Reshaping an antibody's contacts with cytidine deaminase

The surface this antibody covers on cytidine deaminase from Podoplea centers on a helix carrying both hydrophobic and charged side chains. It extends along the loop after that helix and takes in parts of the N-terminal segment and a turn much later in the sequence. All structures and binding outcomes here are computed predictions, with no experimental measurement behind them.

The target sequence is: MSEAQDISSLPEEDQDLCLKSMEMRESAYCPYSKFSVGAALRCSDNSIVGGCNVENASYGLCICAERTAFVSAIASGQTEFKSIAVSADLKKDEFASPCGACRQFMAEFHPSLPIFLVRPDGKVKKTDLSKLLPLAFSPKSISLPF

The starting antibody Fv is: VH: QVQLQESGPGLVAPSQSLSITCTVSGFFSYDDKENWVRQPPGKGLEWLGMIYYLGLTHYNSALKSRLSISKDNSKSQVFLKMNSLHTDDTARYYCARSDNNKFDYWGQGTTLTVSS VL: DIVLTQSPASLSASVGETVTITCRASGNVVGKLAWYQQKQGKSPQLLVYYADDLADGVPSRFSGSGSGTQYSLKINSLQPDDFGSYYCQHIFRGPYTFGGGTKLEIK

Residues are numbered sequentially along each chain, not by an antibody scheme. At the start, the first heavy-chain binding loop meets target D6, R25 and the turn at P120, while the second lies against target L19, E23 and E26 on the helix. The light chain covers the stretch from target E26 to K34. Each trial modifies the running best, initially this antibody, and is compared with it.

Trial 1 makes heavy-chain Y30F, removing the hydroxyl from a tyrosine that hydrogen-bonds to target D6, rests against D121 and G122, and shares a backbone hydrogen bond with P120. The variant comes out behind in the prediction and is dropped. Its placement on the target is too uncertain for contacts to explain why.

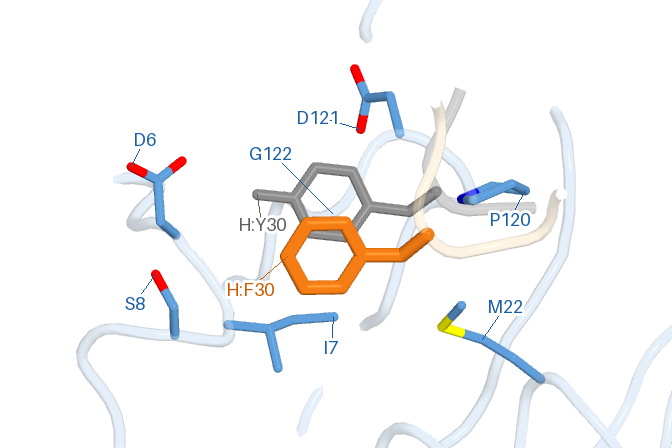
Heavy-chain Y30F is shown near target D6, D121 and G122, with the old side chain gray, the new one orange and target residues blue. These views use one predicted model apiece and draw its polar contacts as dashes; the description keeps to bonds found in a majority of the models.

Trial 2 makes the same chemical change elsewhere, heavy-chain Y52F, where the tyrosine hydrogen-bonds to target E26. This design comes out ahead in the prediction and becomes the running best. The phenylalanine lies against target E23 instead. The hydrogen bond appears dispensable here, perhaps because an exposed glutamate can bond to water just as well.

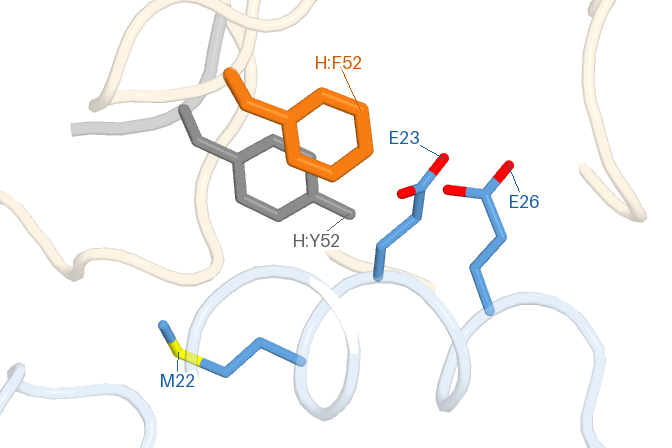
Heavy-chain Y52F is shown with target M22, E23 and E26.

In trial 3, heavy-chain L54T replaces a leucine touching target L19 with a smaller, polar residue. The prediction puts it ahead, and it is carried forward. Threonine keeps the L19 contact and also touches and hydrogen-bonds to target E23. Heavy-chain Y30 picks up contacts with target D6 and L19, while heavy-chain H58 and light-chain F92 let go of target E23 and S27, respectively. With both a methyl and a hydroxyl, threonine may suit this border between hydrophobic and acidic surface, though the wider shifts could also contribute.

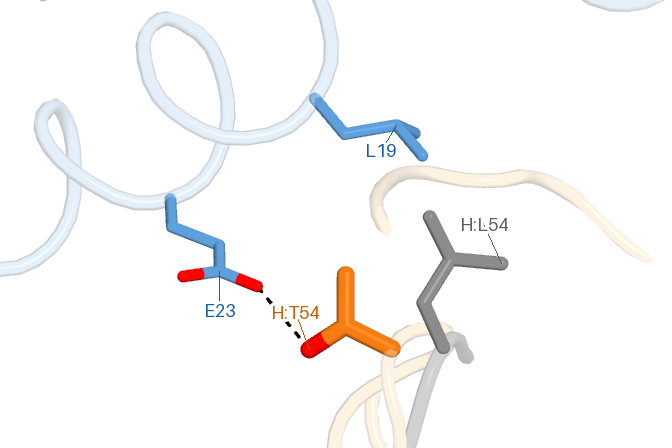
Heavy-chain L54T is shown beside target L19 and E23, with the old binder laid onto the new pose.

Trial 4 combines heavy-chain F52Y/L56N with light-chain R93L. Beforehand, the phenylalanine rests on target E23, the leucine only grazes it, and the arginine hydrogen-bonds with target E26 and S27. The combination comes out ahead, so all three substitutions enter the running best. The restored tyrosine hydrogen-bonds to and lies against target E26, which the new light-chain leucine also touches, while the asparagine stays marginal. Hydrogen bonds from heavy-chain T54 to target E23 and from light-chain Y96 to target E26 disappear. Closer packing around that glutamate may outweigh these losses, but no single substitution can take the credit.

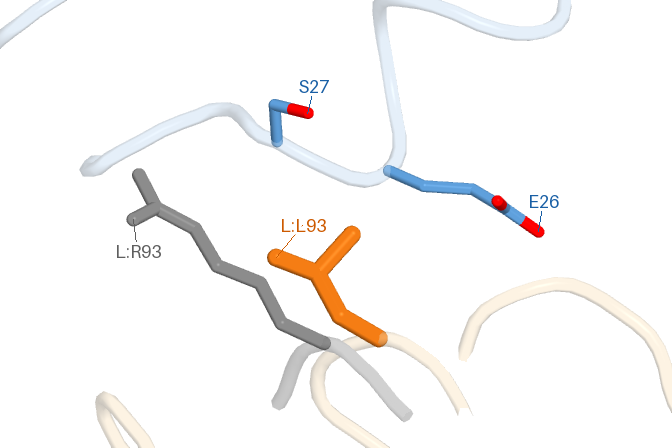
Light-chain R93L is shown with target E26 and S27.

Trial 5 joins heavy-chain D31L/K33I to light-chain F92W. The aspartate forms a salt bridge with target R25, the lysine forms another with target E26, and the phenylalanine touches target S27. In the prediction this set comes out behind, and it is discarded. The leucine contacts target M22 and P120, but the isoleucine and tryptophan hardly reach the target. Losing both salt bridges is the likely cost, and new contacts from the second heavy-chain loop do not appear to repay it.

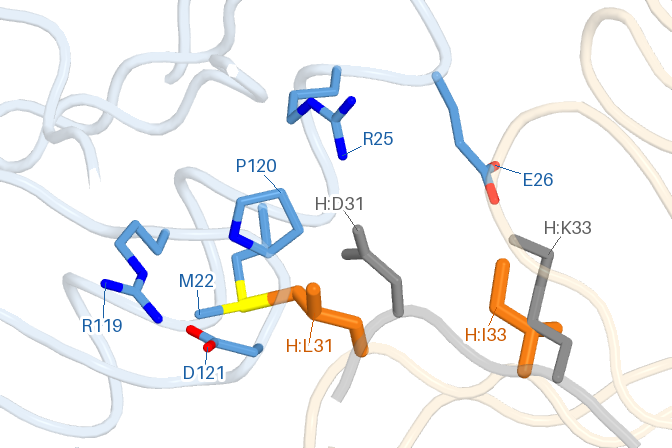
Heavy-chain D31L/K33I is shown with target M22, R25, E26 and P120.

Trial 6 isolates heavy-chain K33I, replacing the lysine paired with target E26. It too comes out behind and is set aside. Isoleucine only brushes the glutamate and offers no opposite charge. Although neighboring residues add packing along the helix, the result suggests that this salt bridge is worth more than those contacts.

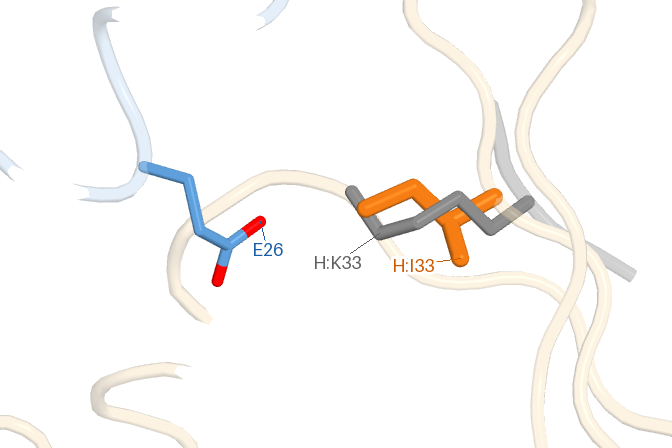
Heavy-chain K33I is shown next to target E26.

Trial 7 takes light-chain F92W alone, enlarging the ring that sits against target S27. The prediction is about level, and the running best stays. Tryptophan touches target S27 and A28, with no evident benefit from the added surface. This points to the heavy-chain substitutions as the likelier source of the setback in trial 5.

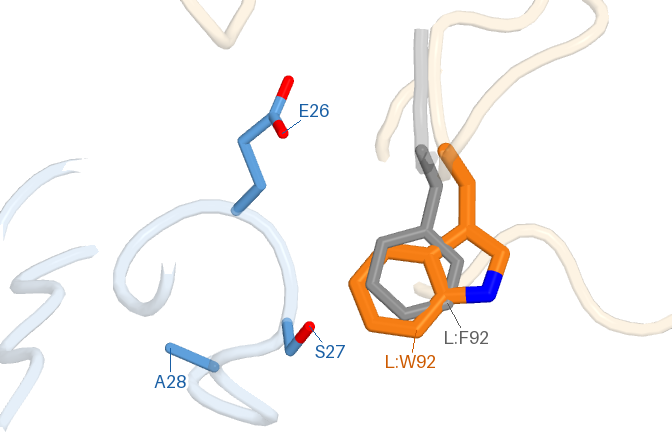
Light-chain F92W is shown with target E26, S27 and A28.

Trial 8 introduces heavy-chain F28P at a position with no consistent target contact. The variant comes out neither ahead nor behind and is not kept. Proline also stays clear of the target, while neighboring heavy-chain S29 loses its hydrogen bond to the backbone of target P120. Both the ring and that bond seem to contribute little.

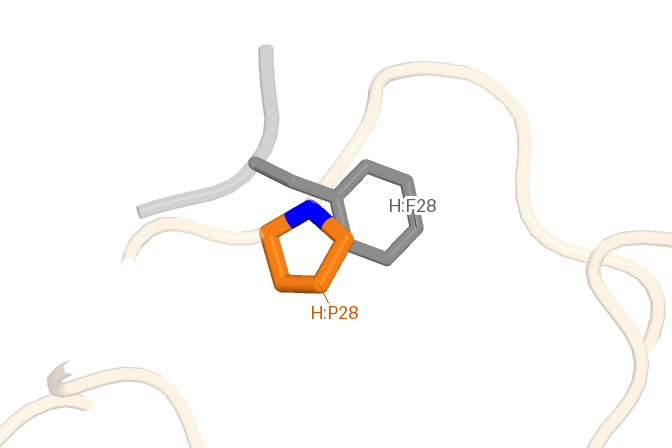
Heavy-chain F28P is shown with no target residue close enough to draw.

In trial 9, light-chain G31K puts a long, charged side chain in place of a glycine that has no lasting hold on the target. The predicted result is essentially unchanged, so glycine remains. The lysine reaches target P31, while heavy-chain Y30 slips off target D121. With no acidic partner for its charge, the lysine probably adds only a modest peripheral contact.

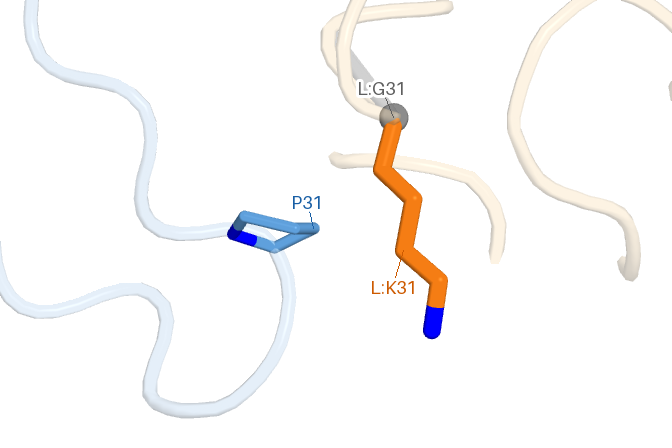
Light-chain G31K is shown beside target P31.

Trial 10 makes heavy-chain N100K in the third binding loop, where asparagine skims target R25 and E26. It roughly ties with the running best and is not adopted. Lysine lies against both residues and forms a salt bridge with target D89, but its positive charge also sits near that of R25. Attraction and repulsion may cancel, as may the small contact gains and losses elsewhere.

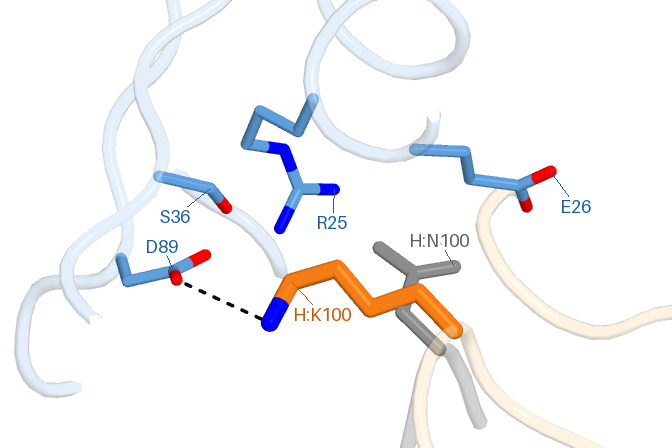
Heavy-chain N100K is shown among target R25, E26, S36 and D89.

Trial 11 applies heavy-chain S29L/D31L/N100E. The serine hydrogen-bonds to the backbone of target P120, the aspartate pairs with target R25, and the asparagine lightly touches R25 and E26. The design comes out far behind in the prediction and is dropped. Heavy-chain L29 finds no stable contact, and heavy-chain L31 meets target G122. The new glutamate takes over the salt bridge to target R25 and hydrogen-bonds to S36, yet heavy-chain Y30 loses target D6, I7 and L19. Disturbing the first heavy-chain loop plausibly costs more than the new contacts return, though the three effects cannot be separated.

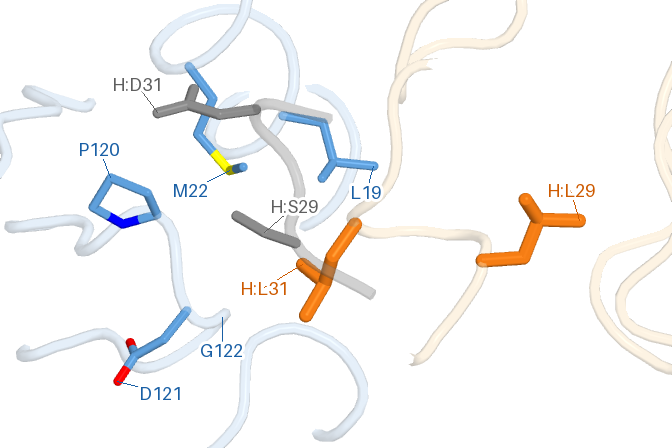
Heavy-chain S29L/D31L is shown near target M22, P120 and G122, with the old binder laid onto the new pose.

Trial 12 pairs heavy-chain T54I with light-chain F92K/L93Q. The old residues rest on target L19, S27 and E26, respectively. The prediction places the variant behind, leaving the running best intact. Isoleucine preserves the contact with target L19, but lysine only grazes E26 and glutamine has no regular partner. Lost light-chain packing at the end of the helix is a reasonable explanation, although a cost from the isoleucine cannot be excluded.

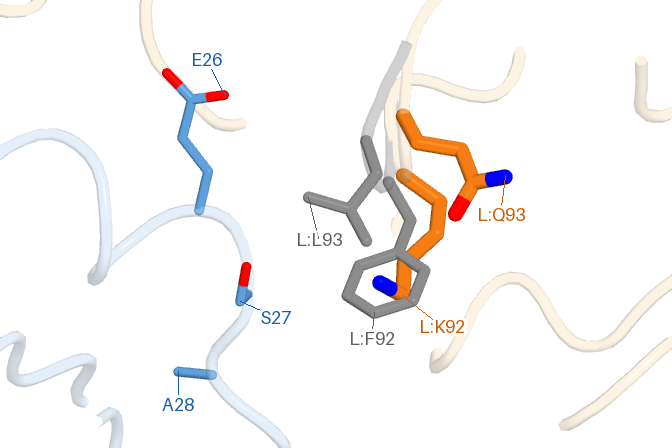
Light-chain F92K/L93Q is shown with target E26, S27 and A28.

Trial 13 combines heavy-chain S29N/Y52F with light-chain Y50W. The old residues hydrogen-bond with target P120, E26 and K34, respectively, and both tyrosines also lie against their partners. The outcome is about even, and none is retained. Asparagine touches target P120, phenylalanine touches E23 and E26, and tryptophan spreads over C30, P31 and K34. All three hydrogen bonds go, but broader packing and rearranged bonds nearby may compensate.

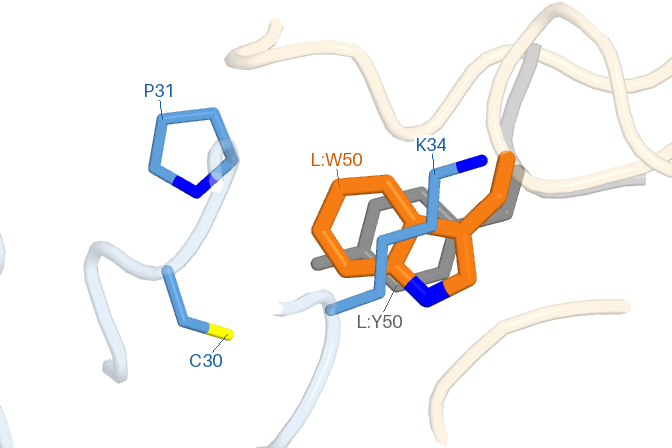
Light-chain Y50W is shown with target C30, P31 and K34.

Trial 14 makes heavy-chain Y30Q. In the running best, this tyrosine hydrogen-bonds to target D6 and nestles among I7, L19, M22, D121 and G122. The substitution comes out far behind in the prediction and is discarded. Glutamine retains only the contact with target G122. Although it can form hydrogen bonds, it probably lacks the broad, flat surface needed to fill this partly hydrophobic site.

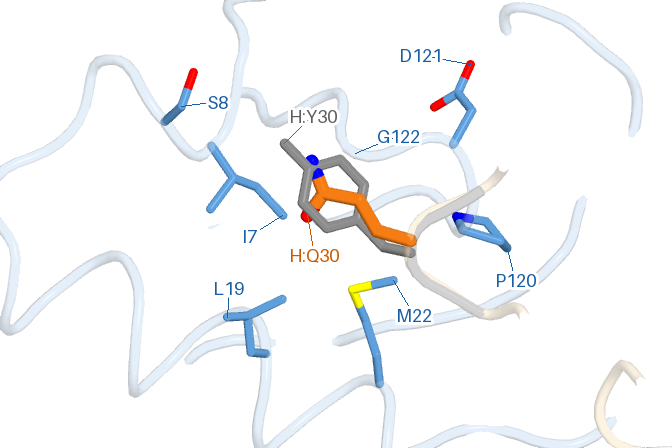
Heavy-chain Y30Q is shown among target I7, L19, M22, D121 and G122.

Trial 15 introduces heavy-chain N100L, a hydrophobic replacement for the asparagine at the fringe of target R25 and E26. The two designs come out about level, so asparagine stays. Leucine leans on target R25, while heavy-chain Y30 trades its hydrogen bond to target D6 for a backbone bond to P120. Since lysine also makes little difference here, this position appears tolerant.

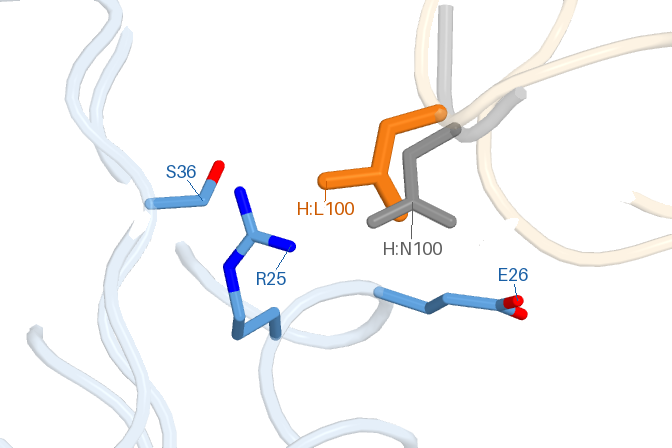
Heavy-chain N100L is shown with target R25, E26 and S36.

The overall best is the design from trial 4, carrying heavy-chain L54T/L56N and light-chain R93L, with heavy-chain position 52 back at its original tyrosine. It comes out far ahead of the start in the prediction, and its interface is modelled with moderate confidence.

Its sequence is: VH: QVQLQESGPGLVAPSQSLSITCTVSGFFSYDDKENWVRQPPGKGLEWLGMIYYTGNTHYNSALKSRLSISKDNSKSQVFLKMNSLHTDDTARYYCARSDNNKFDYWGQGTTLTVSS VL: DIVLTQSPASLSASVGETVTITCRASGNVVGKLAWYQQKQGKSPQLLVYYADDLADGVPSRFSGSGSGTQYSLKINSLQPDDFGSYYCQHIFLGPYTFGGGTKLEIK

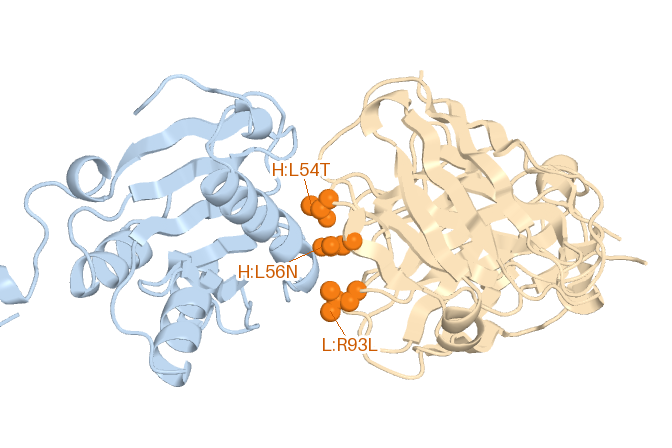
The whole final complex is shown with the target pale blue, the binder pale orange and the side chains that differ from the start as orange spheres.

Against this target, the predictions favor a tyrosine at heavy-chain position 30, filling the site beside target I7, L19 and M22; phenylalanine falls short there, and glutamine far short. They favor complementary charges along the helix, with heavy-chain K33 facing target E26 and, on less direct evidence, heavy-chain D31 facing target R25. Heavy-chain position 54 does better with threonine than leucine, and position 52 accepts either tyrosine or phenylalanine. Hydrophobic side chains at light-chain positions 92 and 93 appear to suit target S27 and E26. Light-chain D52 and D53 pair with target K34, though their contribution is untested. The predictions argue against trading the helix salt bridges for hydrophobic contacts or dislodging heavy-chain Y30, and they show little reward for simply adding bulk at the edge of the interface.